Client: The target is thioredoxin from the Terrabacteria group, a small redox protein that reduces disulfide bonds in other proteins. The binder is a nanobody of 120 residues. Both are numbered sequentially along the chains below, not by an antibody scheme.
Target sequence: MEKEISSYEEFKEEIKEGTVLVDFYAIWCGPCQMLSPIIEEIANEHPEIKVLRVNTDKVQEAAAAYNIYSIPTLLYFKDGNLVDQSVGYRPKNSILAFLKIK
Starting binder sequence: QVQLVESGGGLVQAGGSLRLSCAASGSISGIYVMGWYRQAPGKQREVVATSINGGIKEYADSVKGRFTISRDNDKNTVDLQMNNLKPEDTADYYCRAYRLVNGDLFVAYWGQGTQVTVSS

Predicted structure:
């Protein structure tokens, strides 16, 4: 279940609780486009993970708040705490390892 | 290690024109995307125009037909020609560049900004 974030205030509310994966991207970004279907697949298979999409061209404040200097970048939160970060395109099995999923 | 320097901002009356320029220096090989963003007081920063390698240009709906982005790869500059300026175009304008690294990620750089004020 993916959600497109439209503001920094919405971003802050959505990361407060649970297990949250955030995908920072831009529409023109080829590696981001390759990653997007992989993230969607994981979201469908693991409904316990809240998946957020942040367009860095539209919600720059969220990217600035977490020092996102490159895209694609994945942030992984648990109960409001940033647990880990992944930078650049990765195949599905690498992303599952990043999320600690067999 | 990419430095971006904007110029050309200033005060202009409504209906007037300005040309902004942004020069890139440093580790500039692999700069694939350059663009202009703006931030008006009390608003979130928004994309204005983007120049993508291969000649693709994209514009925010609010500036189409009035603004033109152009890029000079020999000088490593990107310019924004702003015509028929309106008071709502008043903002800090920022140059942004993305450098493609190893084919798998884009690294972003920002300029310091240049102020544009359009008086009514």
């Amino acid at each position: 279940m993916e959600k497109e974030i439209s503001s920094y205030e919405e971003f802050k509310e959505e990361i407060k609780e649970g297990t949250v994966l955030v995908d920072f991207y831009a529409i023109w970004c080829g590696p981001c486009q390759m990653l997007s279907p992989i993230i969607e697949e994981i979201a469908n298979e693991h409904p316990e993970i809240k998946v957020l999409r942040v367009n860095t061209d539209k919600v720059q404040e969220a990217a600035a708040a977490y020092n996102i200097y490159s895209i694609p970048t994945l942030l992984y939160f648990k109960d409001g705490n940033l647990v880990d970060q992944s930078v650049g395109y990765r195949p599905k099995n690498s992303i599952l390892a990043f999320l600690k999923i067999k | 290690q990419v430095q971006l320097v904007e110029s050309g901002g200033g005060l202009v009356q409504a209906g007037g024109s300005l040309r902004l320029s942004c020069a890139a220096s440093g580790s500039i090989s692999g700069i694939y995307v350059m663009g202009w963003y703006r931030q008006a007081p009390g608003k979130q920063r928004e994309v204005v125009a983007t120049s993508i390698n291969g000649g693709i240009k994209e514009y925010a709906d609010s500036v189409k037909g009035r603004f033109t982005i152009s890029r000079d790869n020999d000088k490593n500059t990107v310019d924004l020609q702003m015509n028929n300026l309106k008071p709502e175009d008043t903002a800090d304008y920022y140059c942004r560049a993305y450098r493609l690294v190893n084919g798998d990620l884009f690294v972003a750089y920002w300029g310091q900004g240049t102020q544009v004020t359009v008086s009514s």
What does the binding site look like?

Consultant: It is a mostly greasy patch edged with polar groups. The target's W28, C29 and P31 sit at the start of a helix, beside loop residues Y69, S70 and I71, and strand residue V87 leads into G88 and Y89. D57, Q60 and E61 supply the polar edge. In the starting binder, V33 in CDR1 and I52 in CDR2 pack on the target's W28, while CDR3 does most of the work: Y98 covers W28 and I71, F106 covers W28, C29 and P31, and the backbone of D104, F106 and A108 bonds to that of Y89, I71 and Y69.

Client: How far can these statements be trusted?

Consultant: All structures and effects on binding discussed here are computed by prediction models; none is a laboratory measurement. Mutations join the current lead only when the predictions favor them; otherwise the lead stays as it is.

Client: Trial 1 is V33I + A108E, in CDR1 and late CDR3. How does it do?

Consultant: It is expected to be a much weaker binder. V33 packed on the target's W28, and A108 paired backbone to backbone with Y69. With both mutations the model finds no trustworthy placement, so no new contacts can be read. The larger, charged E108 may suit the spot beside Y69 poorly, but the pair hides which mutation matters.

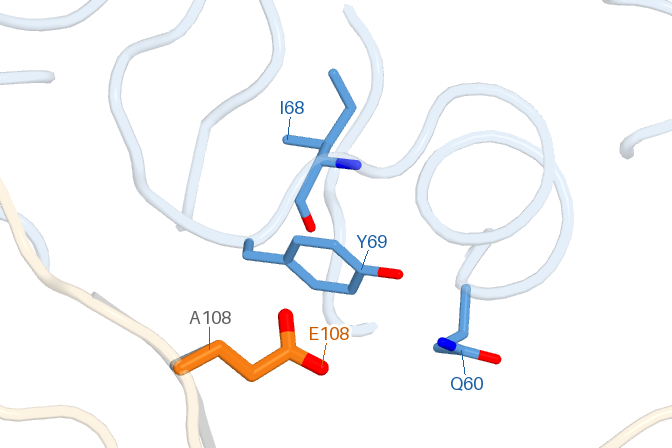
The binder's A108E mutation, with the target's Q60, I68 and Y69 in blue, the old side chain in gray and the new one in orange. Dashes in these pictures mark polar contacts in a single prediction; the text follows the consensus of the predictions, so the two can differ.

Client: Trial 2 is V33A + F106R. What happens there?

Consultant: Predicted affinity is much lower. F106 filled the area around the target's W28, C29 and P31, and again no reliable complex emerges. Swapping an aromatic ring for a positive charge plausibly costs greasy contact, though V33A also trims a side chain that packed on W28.

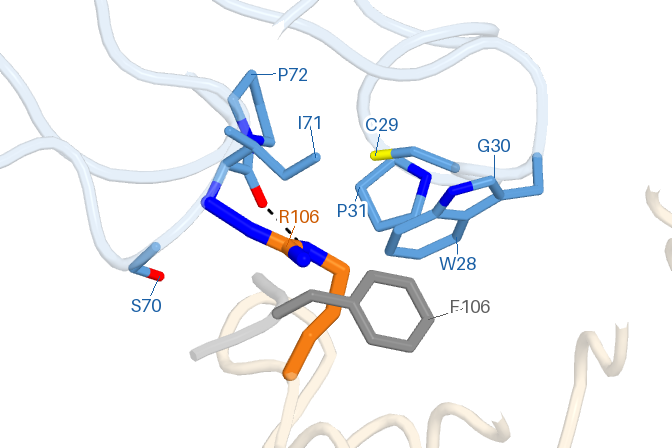
The binder's F106R mutation beside the target's W28, C29, P31 and I71.

Client: Trial 3 is D104E alone, in CDR3. Does one extra carbon matter?

Consultant: It is predicted to be harmless, with no real change. E104 keeps the backbone bond to the target's Y89 and the same negative charge, which probably explains the tie. Nearby, the binder's L105 no longer packs on G88, at no visible cost.

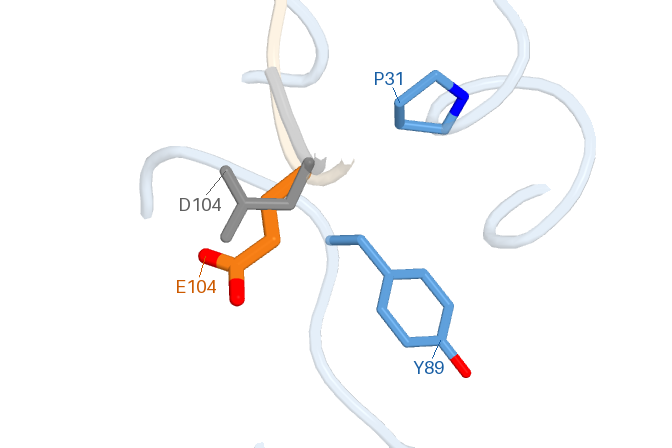
The binder's D104E mutation near the target's P31 and Y89.

Client: Trial 4 is V33K + D104L. Where does that land?

Consultant: It is superior by the score, so both mutations enter the current lead. K33 still packs on the target's W28 and adds a salt bridge with D57, as opposite charges would allow. L104 keeps the backbone bond to Y89 and now packs on it too. Some contacts go, including hydrogen bonds from the binder's Y37 to D57 and R96 to Q60. The gain belongs to the pair.

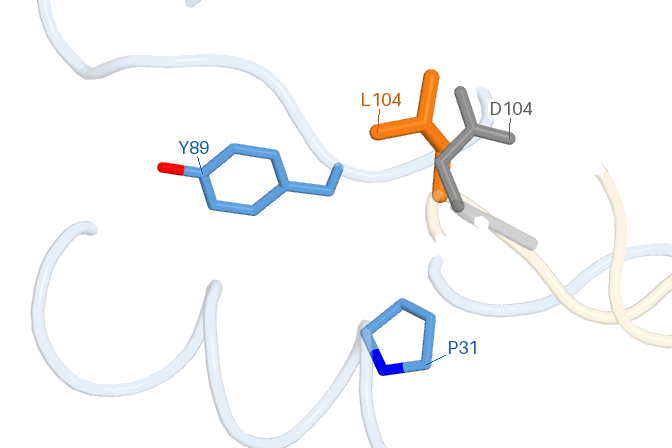
The binder's D104L mutation near the target's P31 and Y89.

Client: Trial 5 is L104W + L105S, neighbors in CDR3. What is the verdict?

Consultant: This pair is predicted to diminish binding. W104 retains both the backbone bond to the target's Y89 and the packing on it, while S105, like L105 before it, makes only slight contact with the loops around I71 and G88. The listed contacts do not explain the loss.

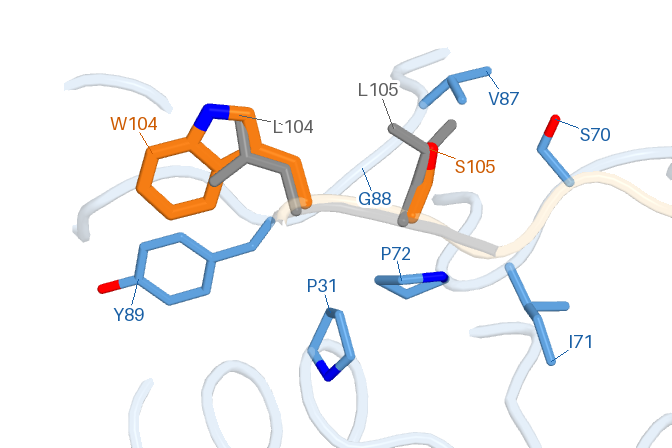
The binder's L104W and L105S mutations, with the target's P31, I71, V87, G88 and Y89.

Client: Trial 6 is Y98W + A108S, both in CDR3. Better or worse?

Consultant: Together they are predicted to boost binding, and both join the current lead. Y98 packed only on the target's W28 in the previous lead; W98 covers W28 and I71. S108 keeps the backbone pairing with Y69 and adds a side-chain hydrogen bond to that residue's backbone. A larger aromatic surface and a small polar group both fit the gain, whose shares cannot be divided.

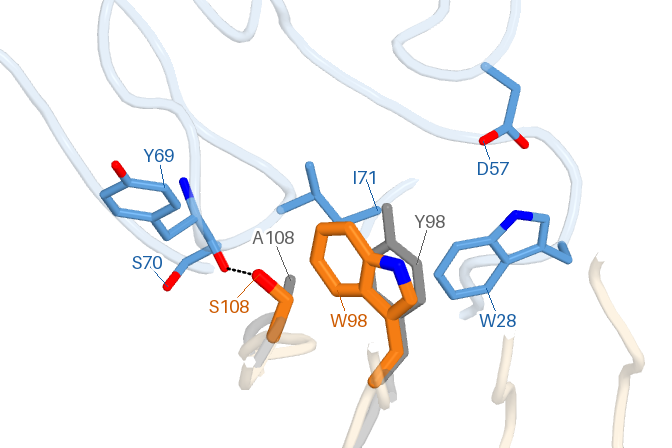
The binder's Y98W and A108S mutations, with the target's W28, Y69 and I71.

Client: Trial 7 is F106V alone. Can a smaller greasy residue stand in?

Consultant: It is predicted to be very harmful. F106 packed on the target's W28, C29 and P31 and paired with I71 through the backbone; with V106 the model cannot place the complex with confidence. Valine is greasy but smaller and has no ring, so it probably covers less of the patch.

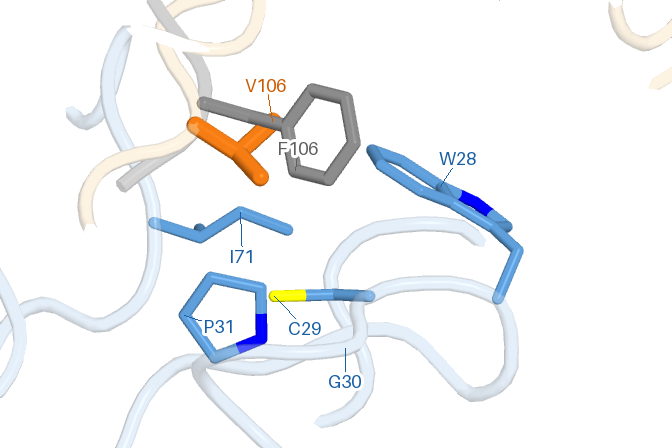
The binder's F106V mutation beside the target's W28, C29, P31 and I71.

Client: Trial 8 is I52L + W98F, touching CDR2 and CDR3. What is the effect?

Consultant: The pair is far inferior by the score. I52 packed on the target's W28, and W98 on W28 and I71; neither contact can be traced in the variant, because its predicted pose is unreliable. Phenylalanine offers less aromatic surface than tryptophan, a possible reason, but I52L could share the blame.

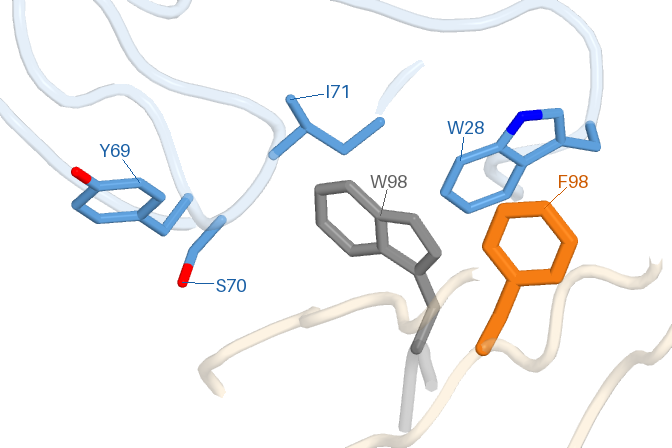
The binder's W98F mutation, with the target's W28, Y69 and I71.

Client: Trial 9 is K33T alone, in CDR1. Does binding hold?

Consultant: Yes, predicted affinity is essentially unchanged. T33 still packs on the target's W28 but gives up the salt bridge with D57. The binder's Y37 then hydrogen-bonds to D57, and R96 to Q60, which may make up for the lost charge pair.

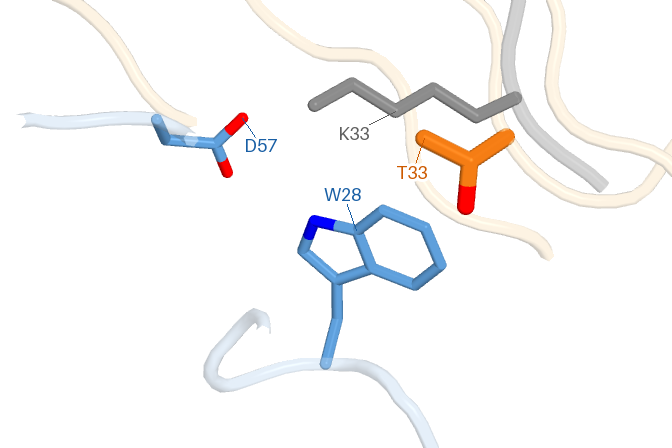
The binder's K33T mutation near the target's W28 and D57.

Client: Trial 10 is Y32E alone, also in CDR1. An acid replaces an aromatic ring here; how does it fare?

Consultant: It is expected to be a stronger binder, and it becomes part of the current lead. Since this is a single mutation, the credit is its own. Y32 packed on the target's W28, and E32 does the same, so the contacts do not show where the gain comes from.

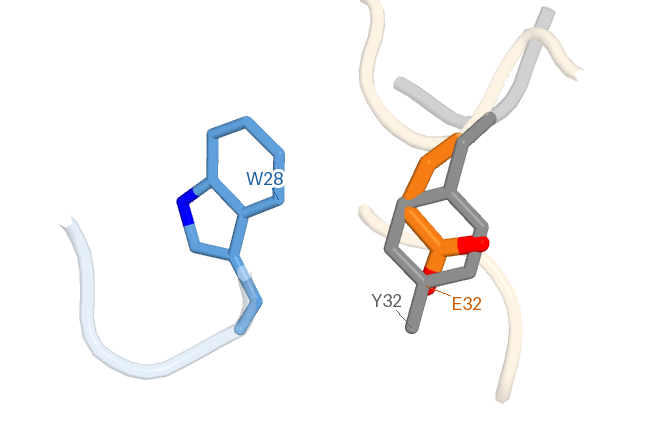
The binder's Y32E mutation beside the target's W28.

Client: Trial 11 is L105E + F106V. How does it compare with the current lead?

Consultant: It comes out level, predicted to be neither helpful nor harmful. E105 gains a hydrogen bond to the target's S70. V106 keeps W28, C29 and the backbone pairing with I71, loses P31, and adds a backbone hydrogen bond to S70. Those new polar contacts may offset the smaller side chain, so valine at 106 is not ruled out in every context.

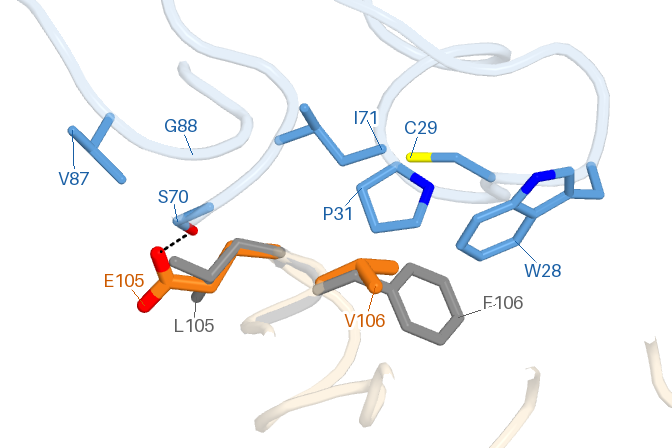
The binder's L105E and F106V mutations, with the target's W28, P31, S70 and I71.

Client: Trial 12 is L104Y + F106D. What does the model say?

Consultant: A large drop: it is expected to be a much weaker binder. L104 packed on the target's Y89 and F106 on W28, C29 and P31, and the variant has no dependable pose to compare. A small, charged aspartate is a poor match for that greasy patch, which likely contributes; the role of L104Y stays open.

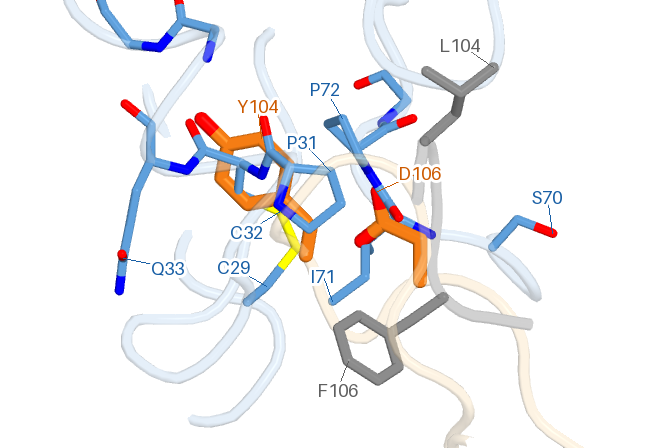
The binder's L104Y and F106D mutations laid onto the earlier design's pose, with the target's C29, P31, I71 and P72.

Client: Trial 13 is L105S on its own. Does the position tolerate a small polar residue?

Consultant: It does; the mutation is predicted to be harmless. Both L105 and S105 only graze the target around P31, I71 and G88, so there is little to lose. This casts suspicion for trial 5 on L104W, although that trial used an earlier lead.

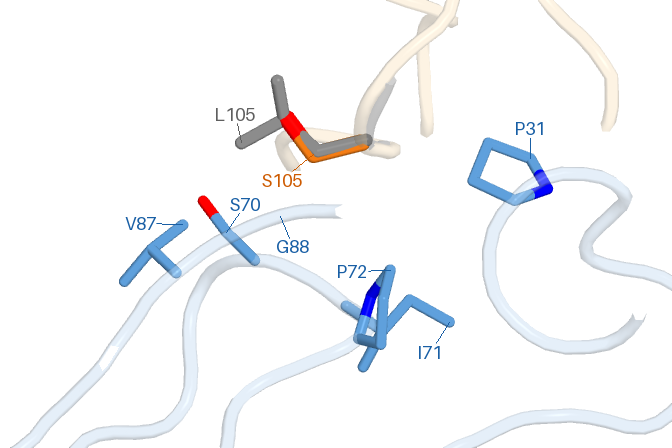
The binder's L105S mutation, with the target's P31, S70, I71 and G88.

Client: Trial 14 is L105F + F106Y, putting two rings side by side. What is the result?

Consultant: Predicted affinity is lower. F105 actually packs more firmly than L105, on the target's S70, V87 and G88, and Y106 keeps every listed contact of F106. The contacts therefore leave the loss unexplained, and neither mutation can be singled out.

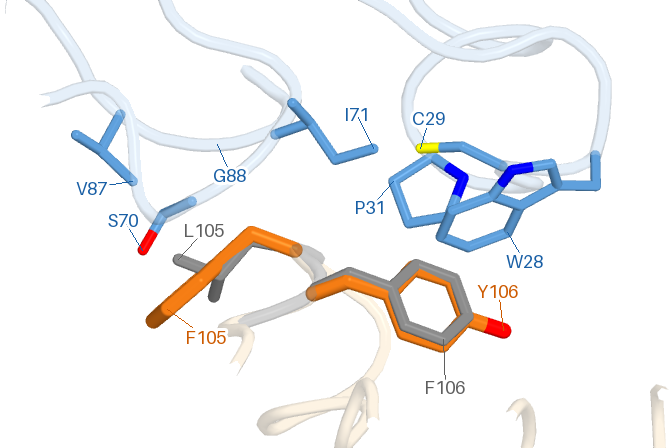
The binder's L105F and F106Y mutations, with the target's W28, P31, S70, V87 and G88.

Client: Trial 15 is K33L alone. How does leucine compare with lysine?

Consultant: Leucine is inferior by the score. L33 still packs on the target's W28 but cannot form the salt bridge with D57, and the binder's E32 and V47 lose their packing on W28 and Q60. T33 also lacked that salt bridge without a penalty, so the likelier lesson is that a polar side chain suits this spot near D57 better than a greasy one.

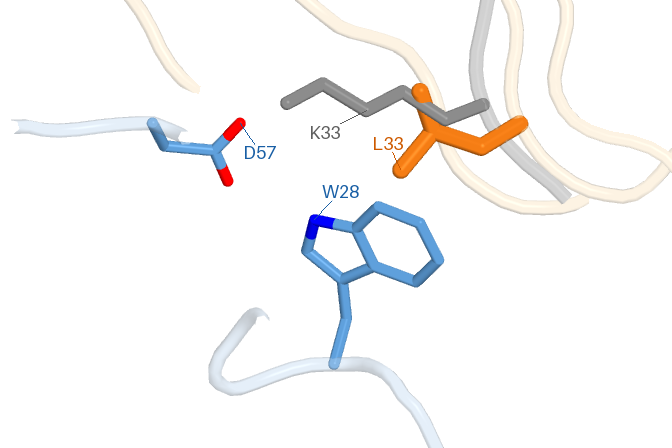
The binder's K33L mutation near the target's W28 and D57.

Client: Trial 16 is L100V + F106H, both in CDR3. What becomes of binding?

Consultant: The combination is predicted to be severely harmful. L100 packed on the target's P31, whereas the shorter V100 has no steady contact. H106 retains the packing on W28, C29 and P31 and the backbone pairing with I71. Lost greasy contact at P31 may matter, as may histidine's greater polarity, but the pair does not separate them.

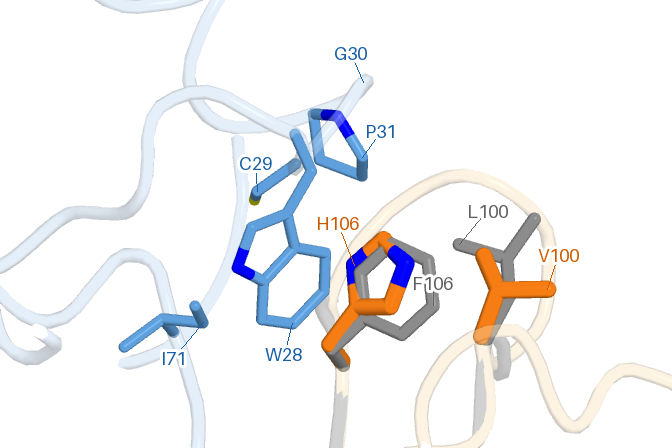
The binder's L100V and F106H mutations, with the target's W28, C29, P31 and I71.

Client: Trial 17 is F106V + S108D. Where does it rank?

Consultant: Far below the current lead in predicted binding. V106 loses the target's P31 while keeping W28, C29 and the backbone pairing with I71. D108 keeps its backbone pairing with Y69 and packs there, but its side chain no longer hydrogen-bonds to that backbone. The smaller residue at 106 fits the loss, as in trial 7, yet S108D may add to it.

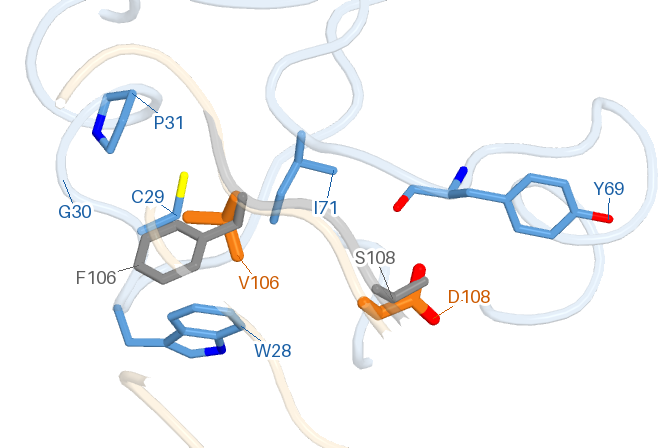
The binder's F106V and S108D mutations, with the target's W28, P31, Y69 and I71.

Client: Trial 18 is R96V + V107R, which moves a positive charge within CDR3. Any effect?

Consultant: None to speak of; predicted affinity is about equal. R96 only brushed the target's I68, and V107 and R107 alike make marginal contact with Y69 and S70. Side chains that contribute so little can probably be exchanged freely.

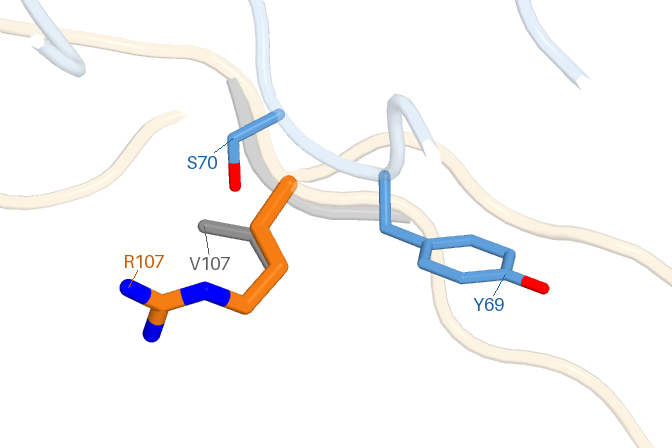
The binder's V107R mutation near the target's Y69 and S70.

Client: Trial 19 is L105D + S108Y. How does that pair score?

Consultant: It is predicted to diminish binding greatly. D105 hydrogen-bonds to the target's S70 and packs on G88, and Y108 reaches I68, Y69 and I71. Elsewhere, K33 gives up its salt bridge with D57, while E32 and V47 lose their packing. New contacts outnumber lost ones, so a contact tally does not account for the result.

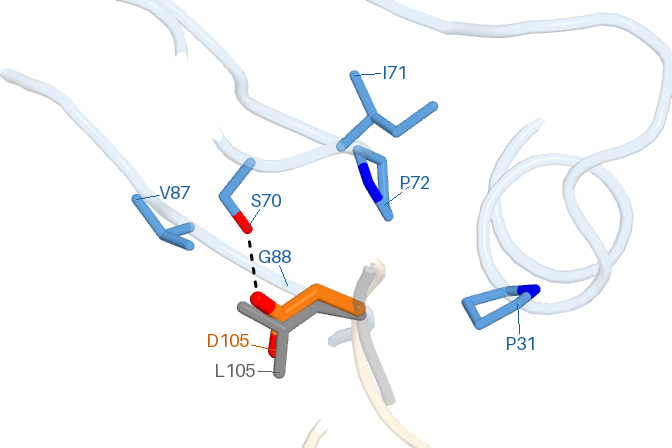
The binder's L105D mutation, with the target's S70, I71, V87 and G88.

Client: Which design finishes as the overall best?

Consultant: The lead set in trial 10, carrying Y32E, V33K, Y98W, D104L and A108S. It is expected to be a far stronger binder than the starting design, and its modelled interface is confident.
Final binder sequence: QVQLVESGGGLVQAGGSLRLSCAASGSISGIEKMGWYRQAPGKQREVVATSINGGIKEYADSVKGRFTISRDNDKNTVDLQMNNLKPEDTADYYCRAWRLVNGLLFVSYWGQGTQVTVSS

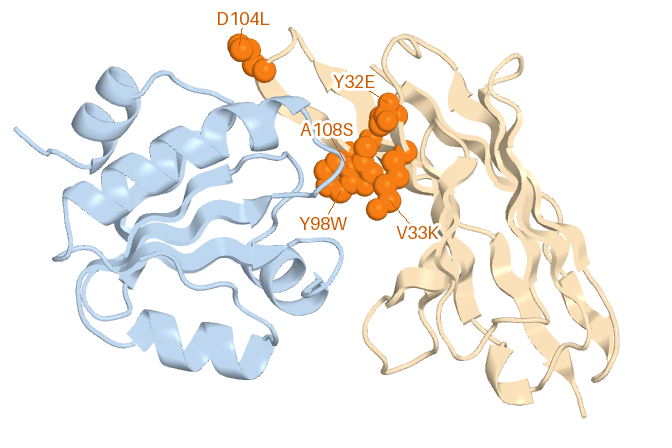
The whole final complex, with the target in pale blue, the binder in pale orange and the side chains that differ from the start as orange spheres.

Client: So what does this target want from a binder?

Consultant: The predictions favor a greasy, aromatic CDR3 core with polar residues at chosen edges. At 106, keep phenylalanine against the target's W28, C29 and P31: R, D, H and Y appear only in losing pairs, and V fails alone, holding level only beside L105E. At 98, tryptophan over W28 and I71 is favored, though its gain came with A108S and the loss with W98F came with I52L.

At 104, leucine packs on Y89. Aspartate and glutamate tied earlier, while W and Y occur only in losing pairs. At 108, small serine suits the Y69 backbone; E, D and Y all sit in strongly losing pairs, so avoiding bulk or acid there is sensible but unproven. L100 on P31 and I52 on W28 are best kept, since each was changed only within a losing pair.

In CDR1, position 33 near D57 favors lysine or threonine over leucine, and glutamate at 32 beats tyrosine for reasons the contacts do not reveal. Position 105 accepts leucine or serine, and glutamate in one level pair; F and D there come only in losing pairs. Positions 96 and 107 look free to vary, which makes them reasonable places to adjust other properties without disturbing the predicted interface.